Antibody variants against a RelE/ParE family toxin

The surface this antibody covers combines one face of a helix, an adjoining proline-containing loop that leads into a strand, and a second loop from further along the chain. It belongs to a RelE/ParE family toxin from a type II toxin-antitoxin system of Actinomycetes.

Target sequence: MANDDPVTRPTKKSEYTIRFASAGARKGWRDLVATIRNPMVDAWDFLTKTPIAKTPMNYPLRGELQFIQRAGKSHERWQHKPTVQGDARIWFYVDGQDVFLEQVHTHHPNATK

Starting Fv: VH: QVQLQESGPGLVKPSETLSLTCTVSGFSVSSSQWHWVRQAPGKGLEWLGVIMPEGSTYYNTPFTSRLTISVDTSKNQFSLKLSSVTAADTAVYYCASINYSSFDHWGQGTLVTVSS VL: EIVLTQSPDFQSVTPKEKVTITCRASQSVLSYLHWYQQKPDQSPKLLIKHINELVSGIPSRFSGSGSGTDFTLTINSLEAEDAATYYCQQSFLYPLTFGQGTKLEIK

Computed backbone of the complex, before any changes:
Amino acid sequence: MANDDPVTRPTKKSEYTIRFASAGARKGWRDLVATIRNPMVDAWDFLTKTPIAKTPMNYPLRGELQFIQRAGKSHERWQHKPTVQGDARIWFYVDGQDVFLEQVHTHHPNATK
Amino acid sequence: QVQLQESGPGLVKPSETLSLTCTVSGFSVSSSQWHWVRQAPGKGLEWLGVIMPEGSTYYNTPFTSRLTISVDTSKNQFSLKLSSVTAADTAVYYCASINYSSFDHWGQGTLVTVSS
Amino acid sequence: EIVLTQSPDFQSVTPKEKVTITCRASQSVLSYLHWYQQKPDQSPKLLIKHINELVSGIPSRFSGSGSGTDFTLTINSLEAEDAATYYCQQSFLYPLTFGQGTKLEIK
Repeated sequence: MANDDPVTRPTKKSEYTIRFASAGARKGWRDLVATIRNPMVDAWDFLTKTPIAKTPMNYPLRGELQFIQRAGKSHERWQHKPTVQGDARIWFYVDGQDVFLEQVHTHHPNATK
Repeated sequence: QVQLQESGPGLVKPSETLSLTCTVSGFSVSSSQWHWVRQAPGKGLEWLGVIMPEGSTYYNTPFTSRLTISVDTSKNQFSLKLSSVTAADTAVYYCASINYSSFDHWGQGTLVTVSS
Repeated sequence: EIVLTQSPDFQSVTPKEKVTITCRASQSVLSYLHWYQQKPDQSPKLLIKHINELVSGIPSRFSGSGSGTDFTLTINSLEAEDAATYYCQQSFLYPLTFGQGTKLEIK
């Protein structure tokens, strides 16, 4: 860490840690922060506090998208929409106190149709 | 830009099914989630339920056995059916939509009276 | 279920005065707290979204504040057209819920 580096936002002990599960998710997250910053701050606060609460913006996916396989484990795939009518979608799963961002879409993915 | 308009009978007999339709203009009904809210005369607002773009529904607890929300993509409409109505179901019924996370757009509301 | 409790239920107010309406949630709703105005025989109208974001076209005399569980709607200099019922609403968890409403009348 160098002087002039931004101070990172700490989390409470009860909060989840958001982690990238892919390079694509990292790029998608950065792109969304650059284009829809305030909704993405709300998404961060939601995902770090209540990632598996069912809301207009946050819910498990169903059907063929319901599960994701990673490192030999099966995980329930969830979707978080930073805005209900927007095209952005965050696909994630929870493992312990971690929220793993599997995919971050800057536009409507065809697979959810 | 989204415009919502409720339609349906204003009078329903007890024990019958209340049926309303919301016509959506300026947006595809298959591309968002759509809500029903009601207000009994002189009372507050009560959320009834939602239909998601993939067809899943979430209903408020008192209505889980009586409420059906559905979509008709060919007419760009979504609908409400509430079975086994009583006088307690007399209310103004609104359809509503969410942009970010608030109800940004509302229909004009339609009064449904449950009476013999 | 998240219960929203508004205070007061009713208030009669002189024009030009400051009005404060509170909304308390039974648990945190994060930033997903919104305010609506409803005049007789009209649909609710969104005034403020996400605690303090004033909707385009709403007069600047309206403002919102608060966090987590405690929220306030303020009308800085009441005007006659502000006579209405005001509702808070949370969109954090299903079922979505509204406060019981605050009816505002002009003296």

Every structure and outcome here comes from computation, not measurement. Binder residues are marked VH or VL and numbered sequentially along each chain, without an antibody numbering scheme. Each mutant is compared with the parent sequence, meaning the best design so far.

Mutant 1. The changes are VH asparagine 99 to arginine and VL leucine 96 to threonine. Predicted affinity falls sharply. In the parent, VH Asn99 pairs its backbone with target Val84 and Gln85 and makes another hydrogen bond to Gln85, while VL Leu96 rests against target Pro56. The mutant has no reliably modelled pose. Arginine may crowd one loop, or threonine may cover the other poorly, but the effects cannot be separated.

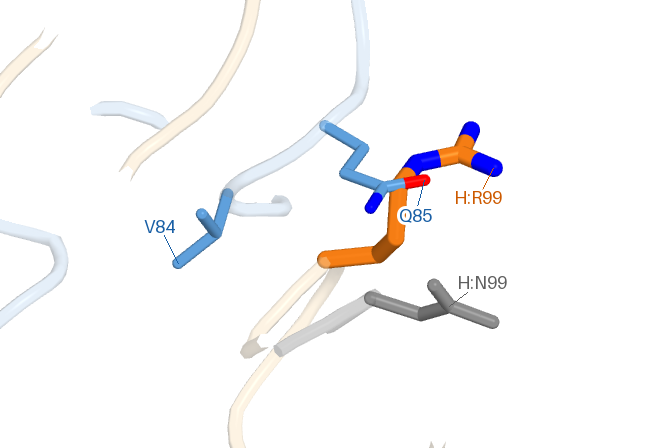
VH asparagine 99 to arginine, overlaid on the parent's pose, with the old side chain gray, the new one orange and target Val84 and Gln85 blue. Each close-up shows one of several predicted models, with close polar atoms joined by dashes; the text goes by what most predictions agree on, which may be fewer bonds.

Mutant 2. After changing VL phenylalanine 92 to glutamate, the modelled interface is plausibly much less stable. The original CDR-L3 ring lies against target Phe46 and Thr50, and no convincing pose emerges without it. A carboxylate is probably a poor replacement because it pays to shed water beside an aromatic surface.

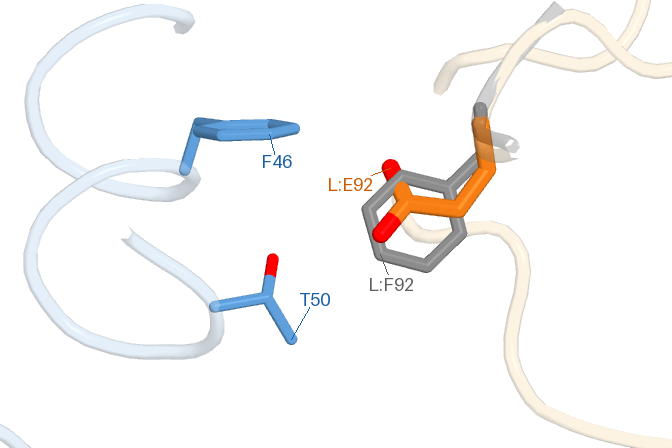
VL phenylalanine 92 to glutamate, overlaid on the parent's pose beside target Phe46 and Thr50.

Mutant 3. Modelling VH tyrosine 100 to phenylalanine suggests far poorer binding. This CDR-H3 tyrosine touches target Thr83 and shares a backbone hydrogen bond with target Val84. Phenylalanine could in principle do both, yet the mutant cannot be placed with confidence. The hydroxyl seems to matter, although these contacts do not explain why.

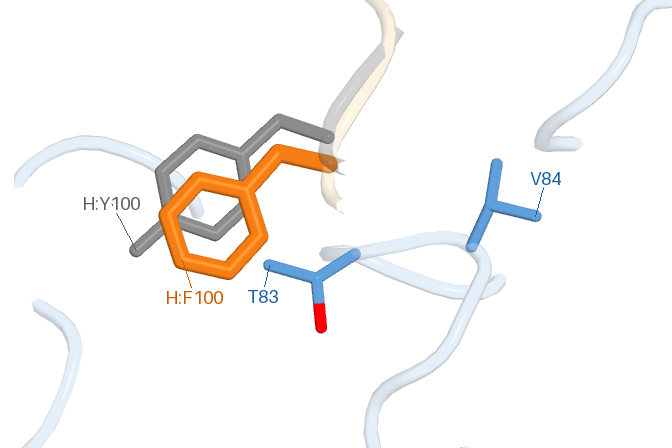
VH tyrosine 100 to phenylalanine, with target Thr83 and Val84.

Mutant 4. With VH serine 56 to aspartate and VH asparagine 99 to serine included, the binder is expected to outbind the parent sequence. VH Asp56 turns a hydrogen bond with target Arg62 into a salt bridge with added packing. VH Ser99 keeps the backbone pairing but gives up the extra bond to target Gln85. Elsewhere, VH Ser32 gains a hydrogen bond to Gln85 and VL His50 gains one to target Asp42, while VL Leu93 leaves target Ala53. Charge pairing is an appealing explanation, though neither change is tested alone. Both carry forward.

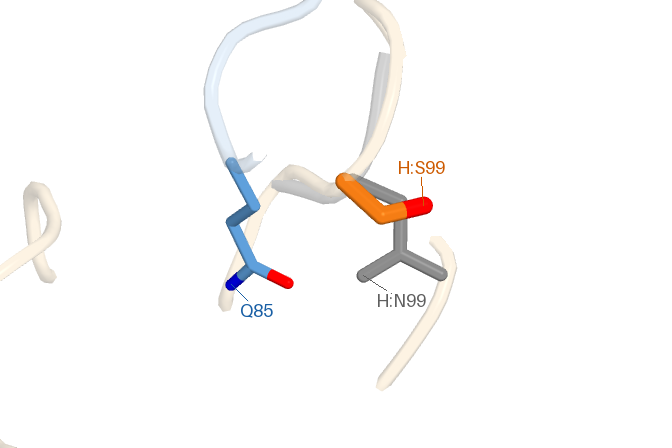
VH asparagine 99 to serine, with target Gln85.

Mutant 5. The changes are VH glutamine 33 to tyrosine and VL leucine 96 to phenylalanine. Computed affinity is much worse. Both original residues contact target Pro56, and VH Gln33 also hydrogen-bonds to its backbone and touches target Val84. There is no dependable pose to inspect, but two added rings may overfill the space around the proline.

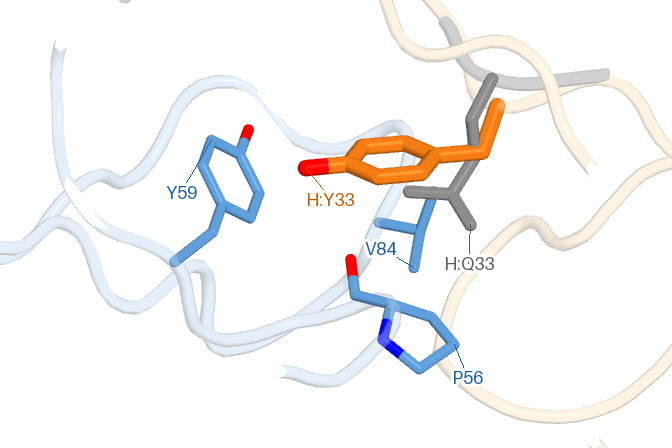
VH glutamine 33 to tyrosine, overlaid on the parent's pose beside target Pro56, Tyr59 and Val84.

Mutant 6. After changing VH tyrosine 58 to histidine, the predicted interface is plausibly more stable. The CDR-H2 tyrosine only grazes target Lys54, and histidine makes no consistent contact with the target, so direct contacts do not account for the gain. VH His58 joins the parent sequence.

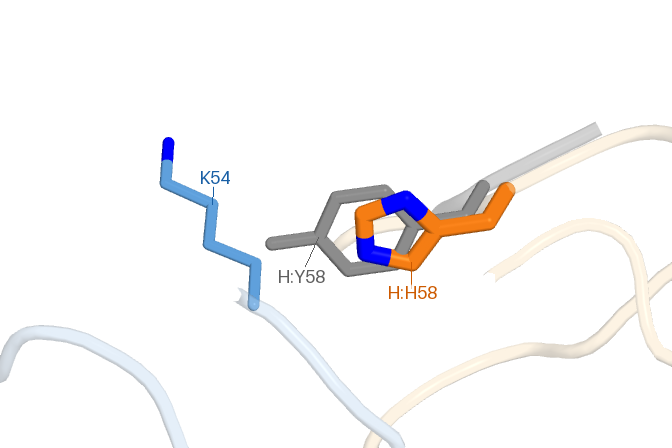
VH tyrosine 58 to histidine, with target Lys54.

Mutant 7. Modelling VL tyrosine 32 to glutamine with VL tyrosine 94 to phenylalanine suggests poorer binding. VL Tyr32 covers target Phe46 and Met57, whereas glutamine merely brushes Met57. VL Phe94 still lies along target Lys54, Thr55 and Pro56. VH Tyr100 picks up contact with Met57, and VL His50 loses its bond to target Asp42. The missing ring at VL position 32 is the likelier cause, though the pairing leaves that unproven.

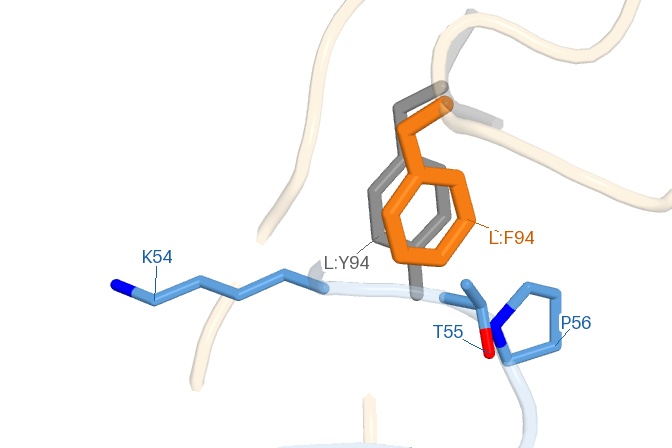
VL tyrosine 94 to phenylalanine, with target Lys54, Thr55 and Pro56.

Mutant 8. With VH tyrosine 100 to phenylalanine and VL tyrosine 94 to proline included, the binder is predicted to fall far behind the parent sequence. In this parent, VH Tyr100 also touches target Pro39 and hydrogen-bonds to target Asp42, which suggests a job for its hydroxyl. Proline, meanwhile, removes the aromatic ring lying along target Lys54 to Pro56. No trustworthy pose results. The VH change is damaging alone in mutant 3, so proline's share is unknown.

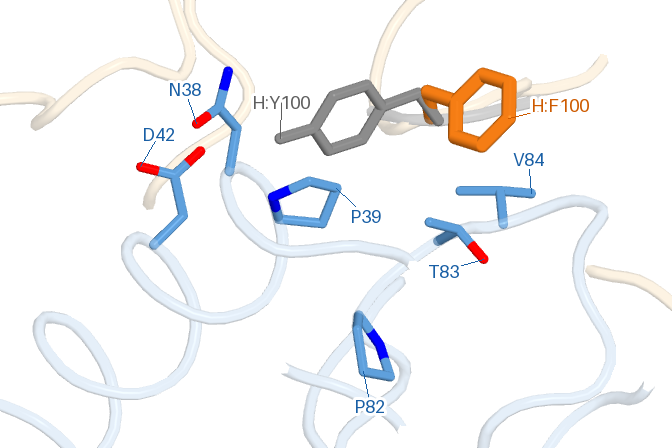
VH tyrosine 100 to phenylalanine, with target Asn38, Pro39, Asp42, Pro82, Thr83 and Val84.

Mutant 9. The changes are VH methionine 52 to valine and VL glutamate 53 to asparagine. Predicted affinity drops steeply. VH Met52 reaches target Tyr59, while VL Glu53 sits near the similarly charged target Asp42. Removing that repulsion ought to help, so the short, branched valine may be the problem, but the pose is too uncertain to check and neither change is isolated.

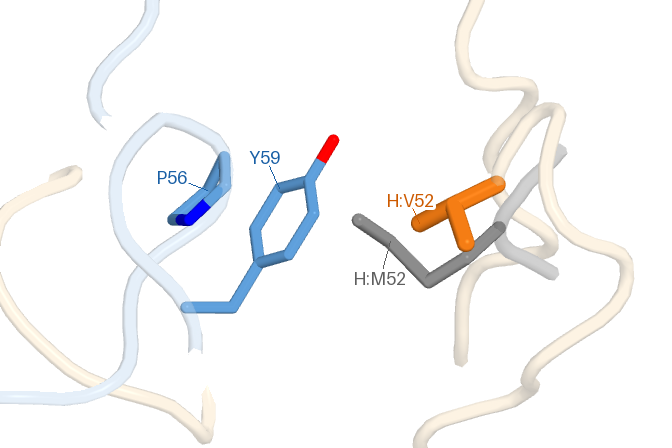
VH methionine 52 to valine, with target Pro56 and Tyr59.

Mutant 10. After changing VL leucine 96 to aspartate, the computed interface looks far less stable. Leucine offers target Pro56 a nonpolar surface, and the mutant finds no well-defined pose. Burying a charge there is probably costly. Threonine and phenylalanine also fare badly here, albeit alongside other changes, which fits a need for both hydrophobicity and a particular size.

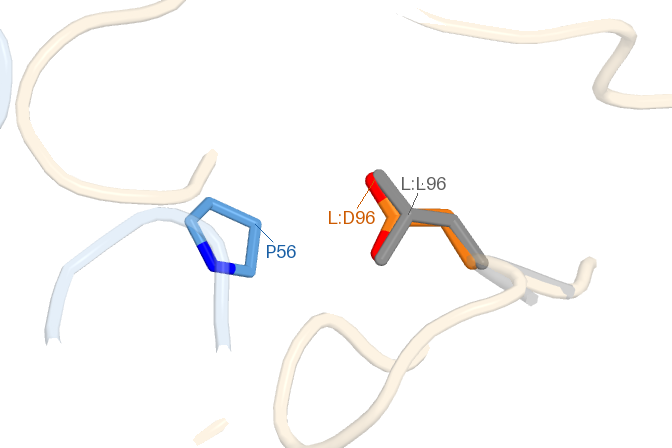
VL leucine 96 to aspartate, overlaid on the parent's pose beside target Pro56.

Mutant 11. Modelling VH phenylalanine 27 to isoleucine with VL leucine 30 to arginine suggests much weaker binding. In the parent, VH Phe27 meets target Gln85 and VL Leu30 meets target Phe46. The mutant's placement is unreliable. Arginine might disturb the hydrophobic contact and bring positive charge near target Lys49, but the VH change could contribute too.

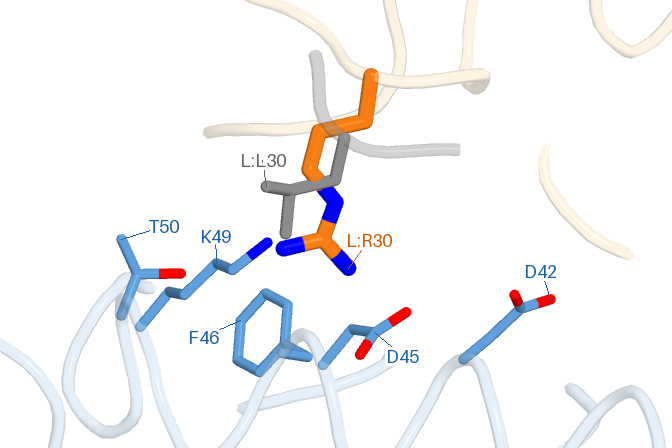
VL leucine 30 to arginine, with target Asp42, Asp45, Phe46, Lys49 and Thr50.

Mutant 12. With VL tyrosine 94 to serine included, the binder is expected to underperform the parent sequence by a wide margin. Tyrosine spans target Lys54, Thr55 and Pro56, which serine hardly reaches. New hydrogen bonds, from VH Ser99 to target Gln85 and from VL Tyr32 to the backbone of target Asp42, apparently cannot replace that broad contact.

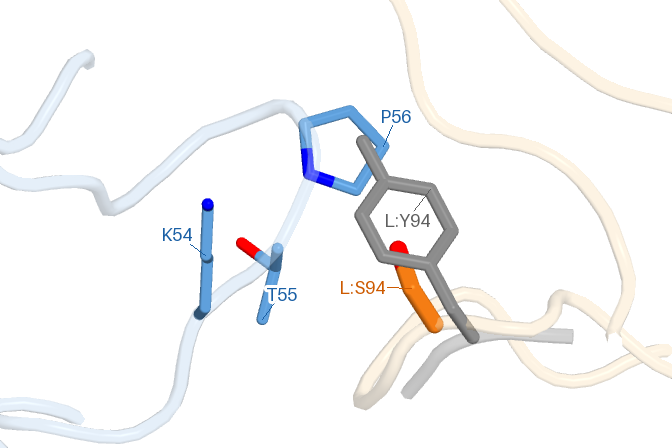
VL tyrosine 94 to serine, with target Lys54, Thr55 and Pro56.

Mutant 13. The change is VL serine 91 to isoleucine. Modelled affinity worsens greatly. Serine lightly touches target Pro56 and Met57. Isoleucine sits against Pro56, and VH Ile98 gains contact with that proline too. The added packing does not explain the loss, though a bulky, branched residue might strain the neighboring antibody loops.

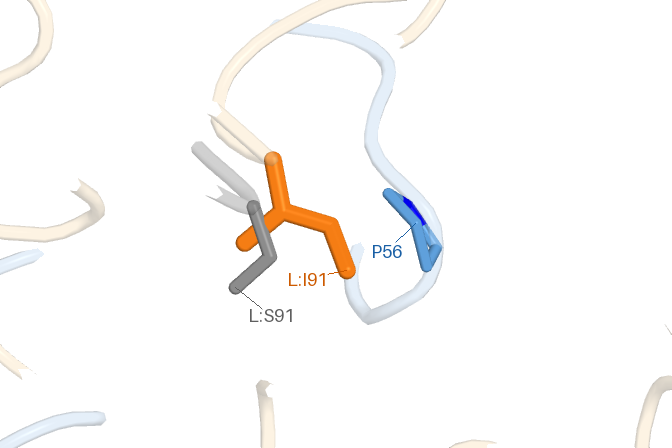
VL serine 91 to isoleucine, with target Pro56.

Mutant 14. After changing VH serine 99 to glycine and VL phenylalanine 92 to tyrosine, the predicted interface is plausibly more stable. VH Gly99 preserves the backbone pairing with target Val84 and Gln85. VL Tyr92 stays against target Phe46 and Thr50 and adds a hydrogen bond to Thr50. Elsewhere, VH Asp56 and VH Ile98 gain packing with target Arg62 and Pro56 respectively, and VL Tyr32 bonds to the backbone of target Asp42. VH Phe27 and VH Ser32 let go of Gln85, and VH Tyr100 loses its bond to Asp42. The new hydroxyl, glycine's backbone freedom or both may be responsible, and both changes carry forward.

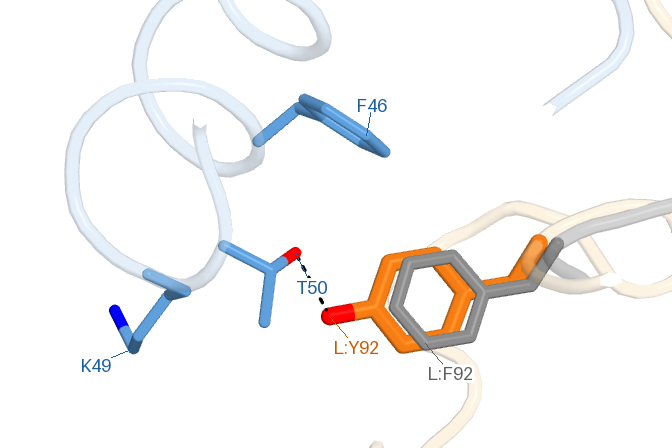
VL phenylalanine 92 to tyrosine, with target Phe46, Lys49 and Thr50.

Mutant 15. Modelling VL serine 31 to lysine suggests far poorer binding. Serine hydrogen-bonds to target Asp42, whereas lysine only skims it and forms no salt bridge. VH Glu54 gains contact with target Tyr59 without rescuing the result. Despite its complementary charge, lysine is probably too long for this close approach.

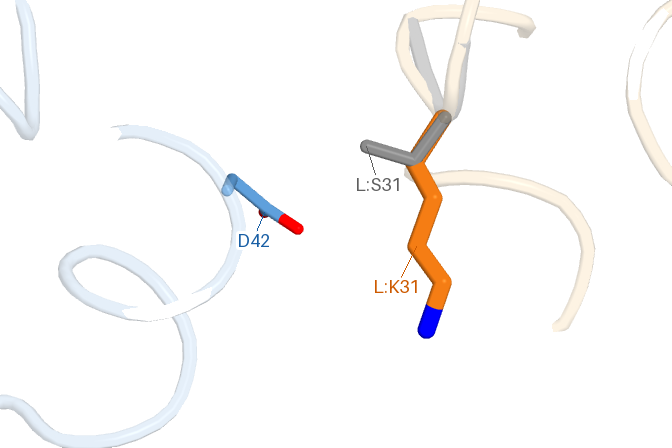
VL serine 31 to lysine, with target Asp42.

The best design overall is mutant 14, predicted to bind far better than the start. It differs from the start in carrying VH Asp56, VH His58, VH Gly99 and VL Tyr92.

Final Fv: VH: QVQLQESGPGLVKPSETLSLTCTVSGFSVSSSQWHWVRQAPGKGLEWLGVIMPEGDTHYNTPFTSRLTISVDTSKNQFSLKLSSVTAADTAVYYCASIGYSSFDHWGQGTLVTVSS VL: EIVLTQSPDFQSVTPKEKVTITCRASQSVLSYLHWYQQKPDQSPKLLIKHINELVSGIPSRFSGSGSGTDFTLTINSLEAEDAATYYCQQSYLYPLTFGQGTKLEIK

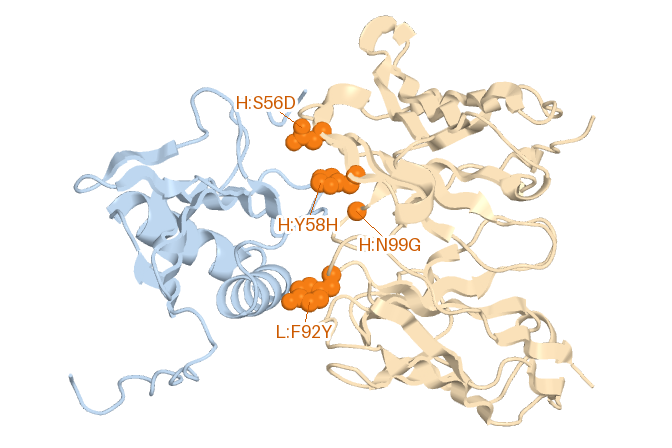
The final complex, with the target pale blue, the binder pale orange and side chains that differ from the start as orange spheres.

On the target's helix, the predictions favor covering Phe46 with VL Leu30 and aromatic rings at VL positions 32 and 92, with the short, polar VL Ser31 meeting target Asp42. Around target Pro56 they favor a closely fitted set: VH Gln33, VH Met52, VH Ile98, VL Leu96, a broad ring at VL position 94 and a small residue at VL position 91.

Target Val84 and Gln85 are held largely through the CDR-H3 backbone, where the better designs have a small VH residue 99 and keep VH Tyr100 with its hydroxyl. They also face target Arg62 with an acid at VH position 56 and, for unclear reasons, prefer histidine at VH position 58. The predictions argue against putting charges on the nonpolar patches, stripping rings from broad contacts, adding bulk around target Pro56, or trading a short hydrogen-bonding side chain for a long charged one.